Scientist: The target is a putative enzyme related to lactoylglutathione lyase, possibly just one domain of it: MKIIRRITVFDAADVERESSFWAGLLGGTVHRDDDWHSIVVDGEWIMGVQQAPNHVPPQWPDGPQQQQVHLDLHVDDLEAAGRRALEFGGRQLQSVRAPADNPDGDERFAVWASPAGHPFCFGSH

The starting design is a 66-residue minibinder: REELIRRFAADPEFFERFLDLVLANAEQPDDLELSLTHGGREFTVTLAEAYETSQAFAEYRARAAQ

Predicted structure:
């Protein structure tokens, strides 16, 4: 068996708002079908947003749904990434800090939410 | 709200100051009041309203780009 393509799909009640966020954040474009948007970055289809009309935004870190899966986006500048996320409609959930398992290292991360409420991380080294 | 979006569209430096203010207070309670001055007028919004305004401006720009 050969995997031809790997894409990450997010559920959202507002497909346009969610897809515009990810395309804006990643510097890509949106290809729109009715209840499905595809996000293309540098000619590669890497993400999708699927309409879920009854989607309930996750609560992080404490809520009735535990976080199951999230993106971890490694960036060269955490402050610039955060400003870009905010500019395209994201919300910061946790400010920049060192990982608990390596507090003395160079690694830093911050936690953000997409417009649909999906938690994700920016990380740096 | 609508006035802020109009001013952000007309003055990118004001939008940059808005982003700076929100980021500086990002972990504060949603009911924290933030103040901005533009063109001699003072704007006061809660942190929750600031995030809503940021999302609204992002949506405004996305529609303009279509």
């Amino acid at each position: 068996m050969k995997i031809i393509r790997r894409i990450t799909v997010f559920d959202a009640a507002d497909v346009e708002r969610e897809s515009s966020f990810w395309a804006g954040l990643l510097g890509g474009t949106v290809h729109r079908d009715d209840d499905w948007h595809s996000i293309v970055v540098d000619g590669e289809w890497i993400m999708g947003v699927q309409q879920a009309p009854n989607h309930v935004p996750p609560q992080w870190p404490d809520g009735p749904q535990q976080q199951q899966v999230h993106l971890d986006l490694h960036v060269d500048d955490l402050e610039a990434a955060g400003r870009r996320a905010l500019e395209f409609g994201g919300r910061q959930l946790q400010s920049v800090r060192a990982p608990a398992d390596n507090p003395d290292g160079d690694e830093r991360f911050a936690v953000w939410a997409s417009p649909a409420g999906h938690p994700f991380c920016f990380g740096s080294h | 709200r609508e006035e802020l979006i109009r001013r952000f569209a007309a003055d990118p430096e004001f939008f940059e100051r808005f982003l700076d203010l929100v980021l500086a207070n990002a972990e504060q309670p949603d009911d924290l009041e933030l103040s901005l001055t533009h063109g001699g007028r003072e704007f006061t919004v809660t942190l929750a309203e600031a995030y809503e305004t940021s999302q609204a401006f992002a949506e405004y720009r996305a529609r303009a780009a279509q």

Where do they meet?

Colleague: Every structure and outcome here is a prediction, not a measurement. The binder's second and third helices lie against the target helix carrying R83, L86 and F88. Binder L19, V22, L23 and Y51 surround target L86, while binder acidic residues pair with target R17, R83, R91 and R97. Each variant adds substitutions to the best binder so far, the template, and is compared with it.

Scientist: Characterise the binding outcome of V22->L with E27->G.

Colleague: Predicted binding improves. Leucine keeps valine's contact with target L86. In the binder's loop, glycine gives up hydrogen bonds to target S95 and a salt bridge to target R97, and only grazes target Q92 and L93. Better hydrophobic fit or a freer loop may outweigh those losses, but neither substitution can be credited alone. Both enter the template.

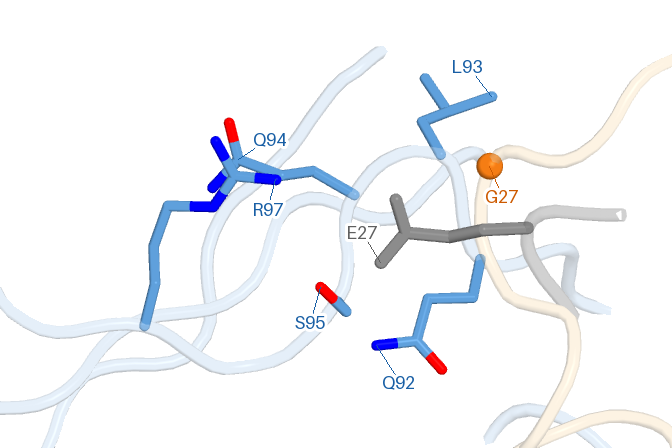
E27->G beside target Q92, L93, Q94, S95 and R97, with the old side chain gray, the new residue orange and the target's residues blue. Dashes in these pictures mark polar contacts in a single prediction; the description keeps to bonds found in a majority of the models.

Scientist: Is the version with A24->E and A26->G a better binder than the template?

Colleague: Yes, it's predicted to be the better binder. Position 24 has no lasting target contact either way, and G26 merely brushes target Q92 and S95, where alanine rested. Elsewhere, binder L23 gains contact with target G82, binder Q55 with target G89, and binder Y51 hydrogen-bonds to target Q92's backbone. Perhaps the helices settle more closely. Both substitutions are kept.

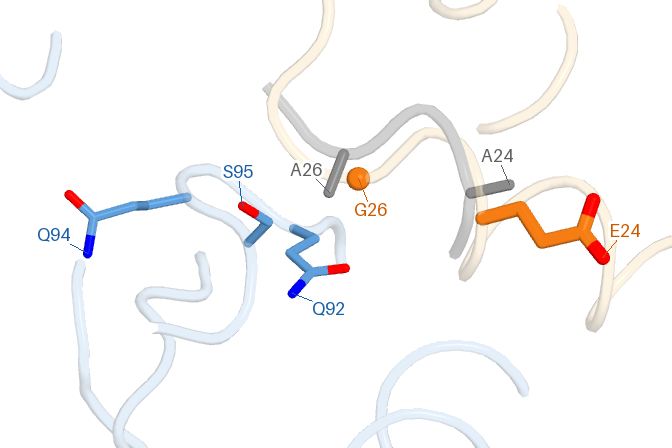
A26->G and A24->E with target Q92, Q94 and S95.

Scientist: Do L19->F, Y51->M and E59->W damage the interface?

Colleague: Yes, predicted binding suffers greatly, and the binder cannot be placed reliably. In the template, L19 and Y51 cover target L86, and E59 pairs with target R17. Methionine lacks tyrosine's ring and hydroxyl, and tryptophan lacks glutamate's charge, so several losses could contribute. The template stays.

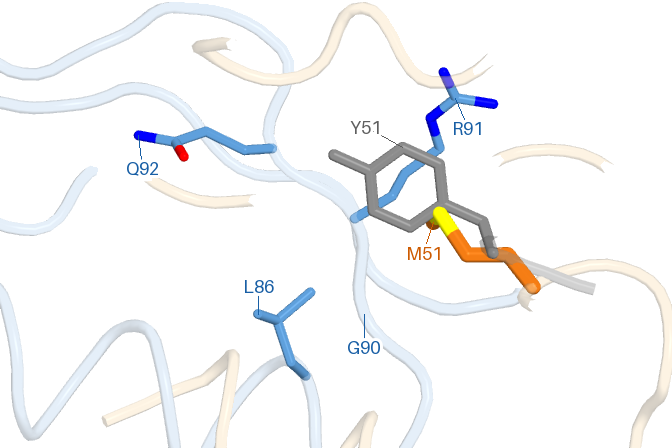
Y51->M overlaid on the template's pose, with target L86, G90, R91 and Q92.

Scientist: Tell me whether the variant with L22->I, Q28->A and V45->L gains or loses affinity.

Colleague: It loses much of its predicted affinity and is dropped. Isoleucine still touches target L86, while loop position 28 and strand position 45 have no steady target partner before or after. Binder Q55 stops resting against target R17, but the contacts don't explain so large a fall.

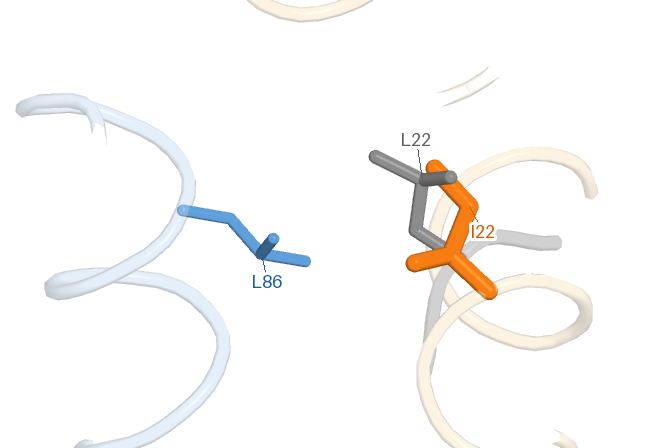
L22->I beside target L86.

Scientist: What is the outcome of D20->V, D30->K and Q55->M?

Colleague: Predicted binding is severely impaired, with no dependable bound structure. Valine cannot keep D20's salt bridge to target R83, lysine puts a positive charge where D30 paired with target R91, and methionine lacks the amide that hydrogen-bonded to target R17. Poorer matching to these arginines is a plausible cause. None is kept.

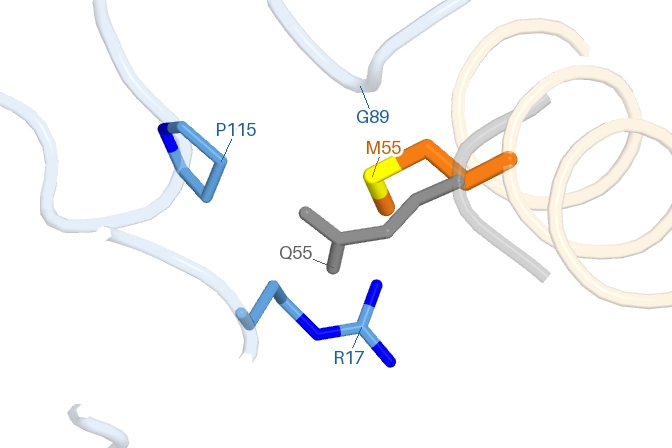
Q55->M with target R17, G89 and P115.

Scientist: Does L22->I with S54->T make a better binder than the template?

Colleague: No, it's predicted to be poorer, so the template stands. Isoleucine again touches target L86. In the third helix, threonine leans on that leucine but loses serine's hydrogen bond to its backbone. New backbone hydrogen bonds from binder L23 and G26 to target S95 apparently don't compensate. Both new side chains branch near the backbone, which may suit these helices less well.

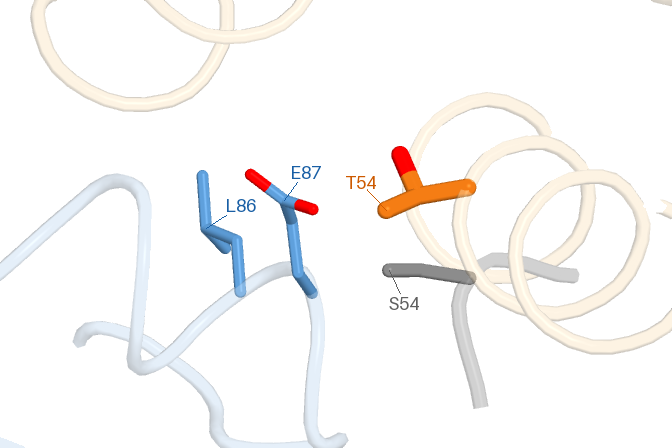
S54->T beside target L86 and E87.

Scientist: Would E16->W, G26->H and G27->Y harm the interface?

Colleague: Yes, binding is expected to suffer badly, and the binder's position becomes uncertain. Tryptophan removes a second-helix acid that paired with target R83. The loop glycines skimmed the target from Q92 to S95, where two rings may be hard to accommodate. The variant is set aside.

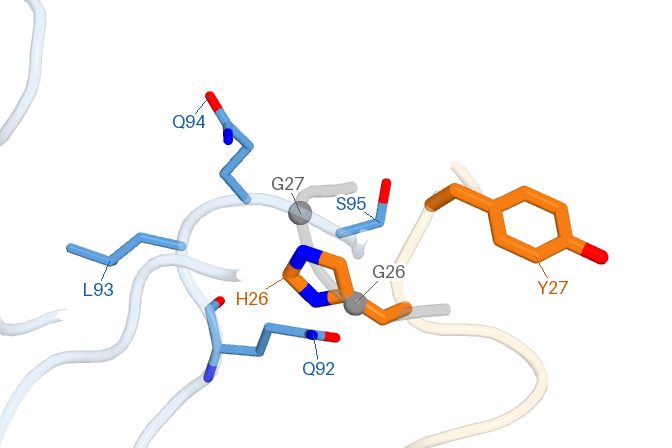
G26->H and G27->Y with target Q92, L93, Q94 and S95.

Scientist: Does Y51->Q with A58->Y gain or lose affinity?

Colleague: It loses predicted affinity heavily, leaving no trustworthy pose. Glutamine can hydrogen-bond but lacks the ring that lay against target L86 and R91. Tyrosine may also crowd target F88, where the small A58 fitted. Neither goes forward.

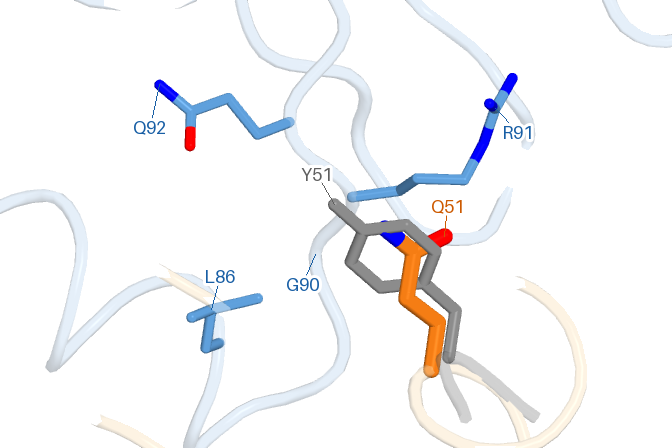
Y51->Q with target L86, G90, R91 and Q92.

Scientist: Characterise the outcome of L23->F, D30->K and E59->A.

Colleague: Modelled binding is greatly impaired, and no clear complex emerges. Binder L23 nestled among target G82, R83, L86 and W112, where a rigid ring may fit less well. The other substitutions remove the acids facing target R91 and R17, so the cause could be shape, charge or both. The template is unchanged.

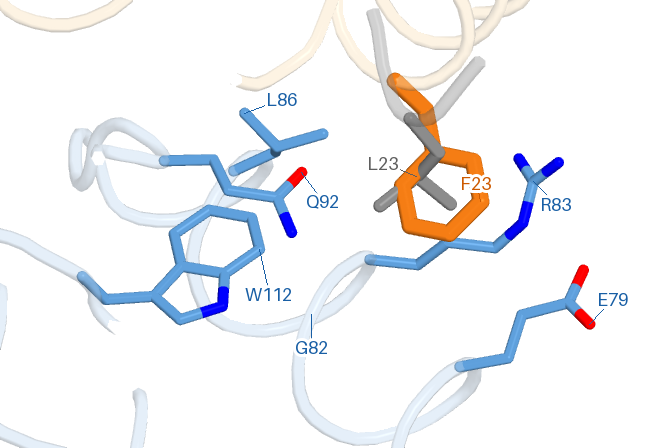
L23->F with target E79, G82, R83, L86, Q92 and W112.

Scientist: Is the G27->S and E59->Q version better than the template?

Colleague: No, it's predicted to be far poorer, and is discarded. Serine adds contact with target Q94 and a hydrogen bond to target S95. Glutamine still touches target R17 but cannot form the salt bridge, and binder S54 loses its hydrogen bond to target L86's backbone. Added loop contacts seem not to repay those losses.

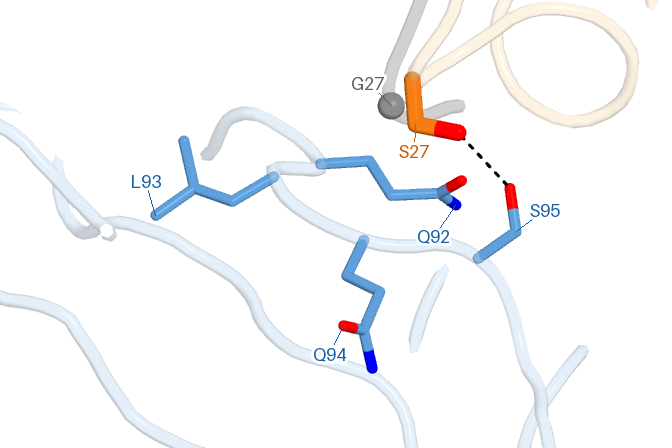
G27->S beside target Q92, L93, Q94 and S95.

Scientist: Do G26->H, Y51->E and Q55->W damage the interface?

Colleague: Yes, computed binding suffers severely, with no reliable arrangement to inspect. Glutamate might attract target R91, but it replaces the aromatic cover over target L86 with a charge. Tryptophan removes the amide that bonded to target R17, and histidine enlarges the loop near target Q92. The template remains.

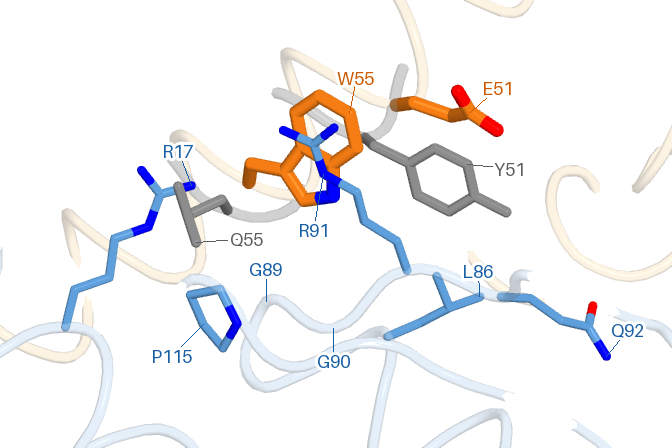
Q55->W and Y51->E with target R17, L86, G89, G90, R91, Q92 and P115.

Scientist: Tell me whether L19->R with D20->L gains or loses affinity.

Colleague: It loses a great deal of predicted affinity, and its placement is unresolved. These second-helix neighbours had distinct jobs: L19 touched hydrophobic target L86, and D20 paired with positive target R83. Swapping which one is charged and which is hydrophobic probably mismatches both. Neither is retained.

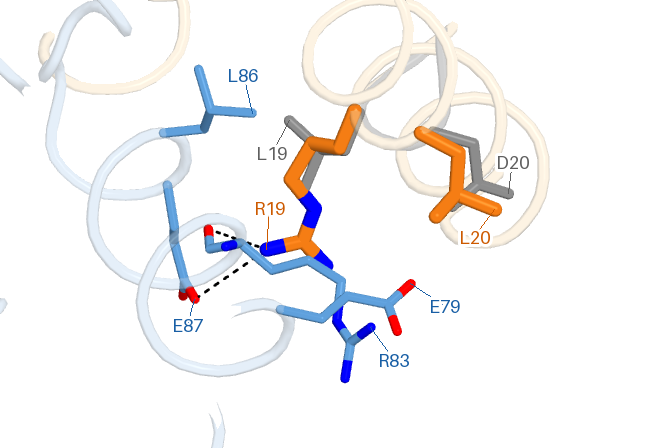
L19->R and D20->L with target E79, R83, L86 and E87.

Scientist: How does binding fare with L19->A, Y51->R and R61->K?

Colleague: It is predicted to be sharply impaired, without a convincing pose. Alanine shortens one contact with target L86, while arginine replaces another and brings positive charge near target R91. Lysine could in principle keep R61's salt bridge to target E87, though its effect isn't isolated. The template holds.

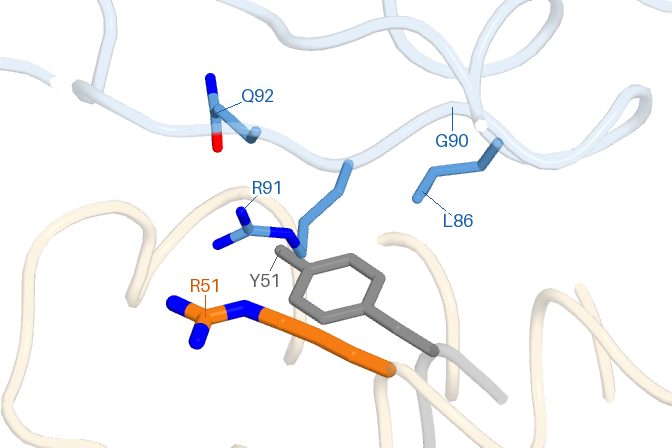
Y51->R with target L86, G90, R91 and Q92.

Scientist: Do E16->R, D20->G and G27->L give a better binder?

Colleague: No, a far poorer one is predicted, with no settled position on the target. Both acids that paired with target R83 disappear, and one becomes a like charge. Glycine may also loosen the second helix, while leucine adds bulk to the loop near target Q94. These are left behind.

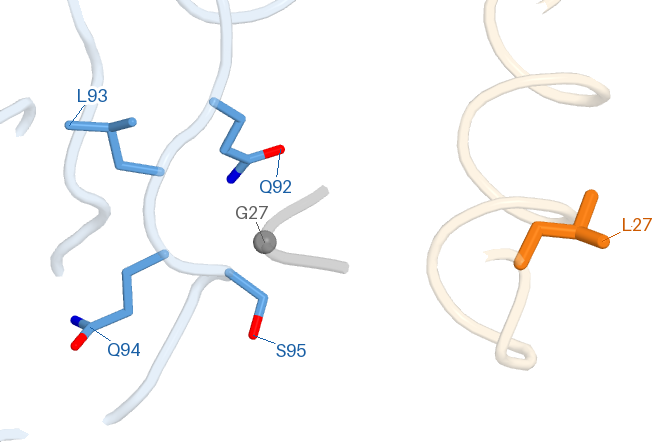
G27->L overlaid on the template's pose, with target Q92, L93, Q94 and S95.

Scientist: Would G40->D, V45->L and T53->I harm the interface?

Colleague: No, they are predicted to benefit binding. They sit in a loop, the second strand and the third helix respectively, and none makes lasting target contact before or after. The contacts don't explain the gain, although a steadier binder fold is possible. All three join the template, including V45->L, which also appears in an earlier losing combination.

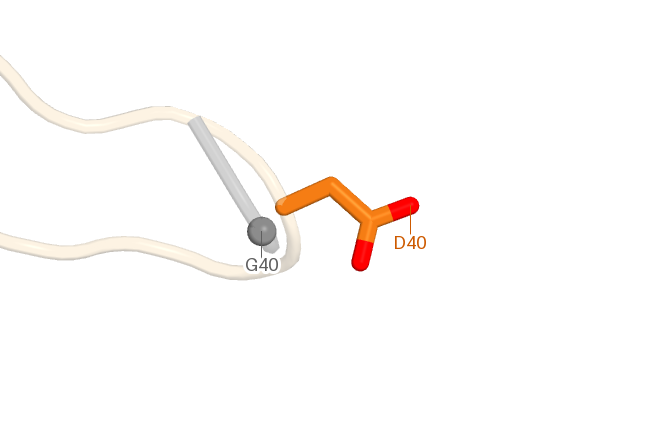
G40->D, with no target residue near enough to be drawn.

Scientist: Does L23->F with E59->T gain or lose affinity?

Colleague: It loses predicted affinity by a wide margin. Phenylalanine keeps contact with target G82, R83 and L86 but trades target W112 for E79. Threonine offers target R17 a hydrogen bond in place of a salt bridge. Binder Y51 leaves target L86 and binder E16 leaves target R83, which seems to outweigh new contacts from binder Q55 and R61 to target P115 and E87 respectively. The template stays.

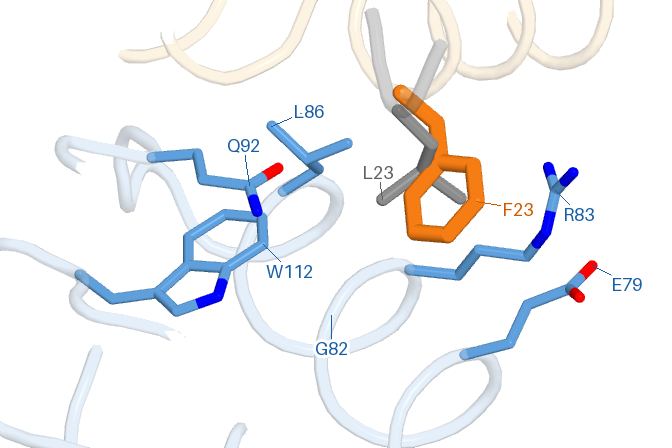
L23->F among target E79, G82, R83, L86, Q92 and W112.

Scientist: Characterise the outcome of L22->H with S54->V.

Colleague: Predicted binding is greatly impaired, and the bound geometry is uncertain. Histidine puts a polar ring where leucine met target L86, and valine lacks the hydroxyl that bonded to that residue's backbone. Either could disturb this patch, and neither is kept.

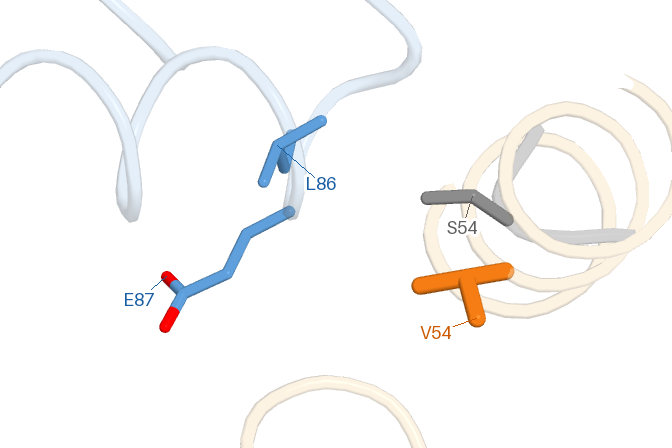
S54->V overlaid on the template's pose, with target L86 and E87.

Scientist: Is the G26->A and D30->L version better than the template?

Colleague: No, it's modelled as a much poorer binder. Alanine restores closer contact with target Q92 and S95, but leucine only grazes target R91, where aspartate formed a salt bridge. The missing charge pair or a less flexible loop could be responsible. The variant is dropped.

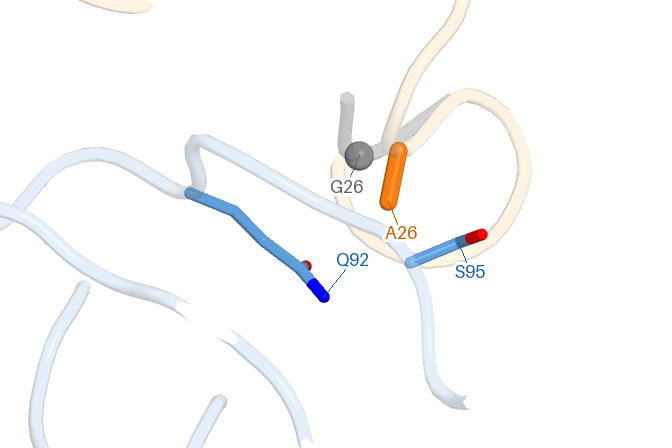
G26->A beside target Q92 and S95.

Scientist: Does E16->W with G27->I damage the interface?

Colleague: Yes, predicted binding suffers heavily, and no pose is credible. Tryptophan cannot keep the salt bridge to target R83, and branched isoleucine may constrain the loop where glycine skimmed target Q92 through S95. Neither is carried forward.

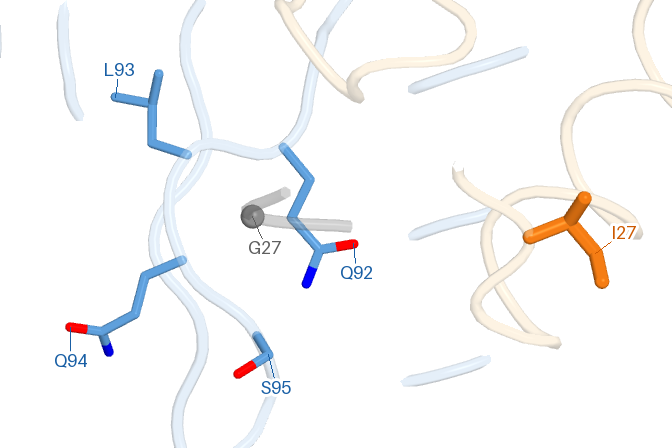
G27->I overlaid on the template's pose, with target Q92, L93, Q94 and S95.

Scientist: Which design is best overall?

Colleague: The predictions favor this one: REELIRRFAADPEFFERFLDLLLENGGQPDDLELSLTHGDREFTLTLAEAYEISQAFAEYRARAAQ

It carries V22->L, A24->E, A26->G, E27->G, G40->D, V45->L and T53->I. It is predicted to bind far better than the starting design, and its interface is modelled with confidence.

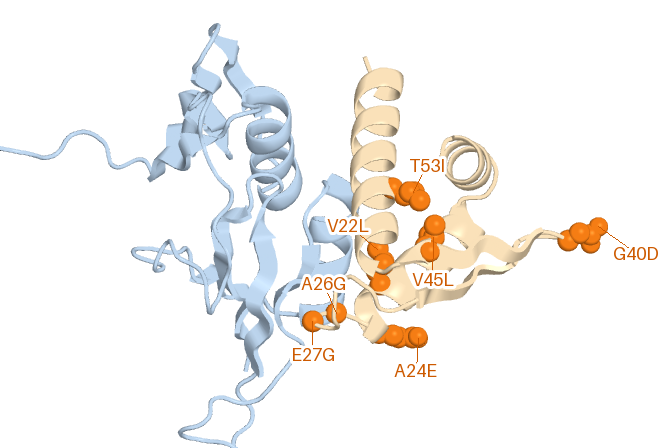
The whole final complex, with the target pale blue, the binder pale orange and the side chains that differ from the start as orange spheres.

Scientist: What does this target want from a binder?

Colleague: The predictions favor a hydrophobic cluster around target L86, made of leucines at binder positions 19, 22 and 23 and tyrosine at 51. Binder L23 also reaches target W112, while binder Y51 lies against target R91 and hydrogen-bonds to target Q92's backbone. Small residues complete the patch, with binder S54 bonding to target L86's backbone and binder A58 meeting target F88.

Around that cluster, they favor acids facing arginines: binder E16 and D20 for target R83, binder D30 for target R91, and binder E59 for target R17, supported by the amide of binder Q55. They also favor glycines at binder positions 26 and 27, despite their light contact, and they leave room for gains away from the interface.

Because the substitutions come in groups, each single-position preference is an inference. With that caution, the predictions argue against removing or reversing those acids, replacing the tyrosine, enlarging the loop glycines or the small helix residues, and exchanging the interface leucines for rings, charges or side chains that branch near the backbone.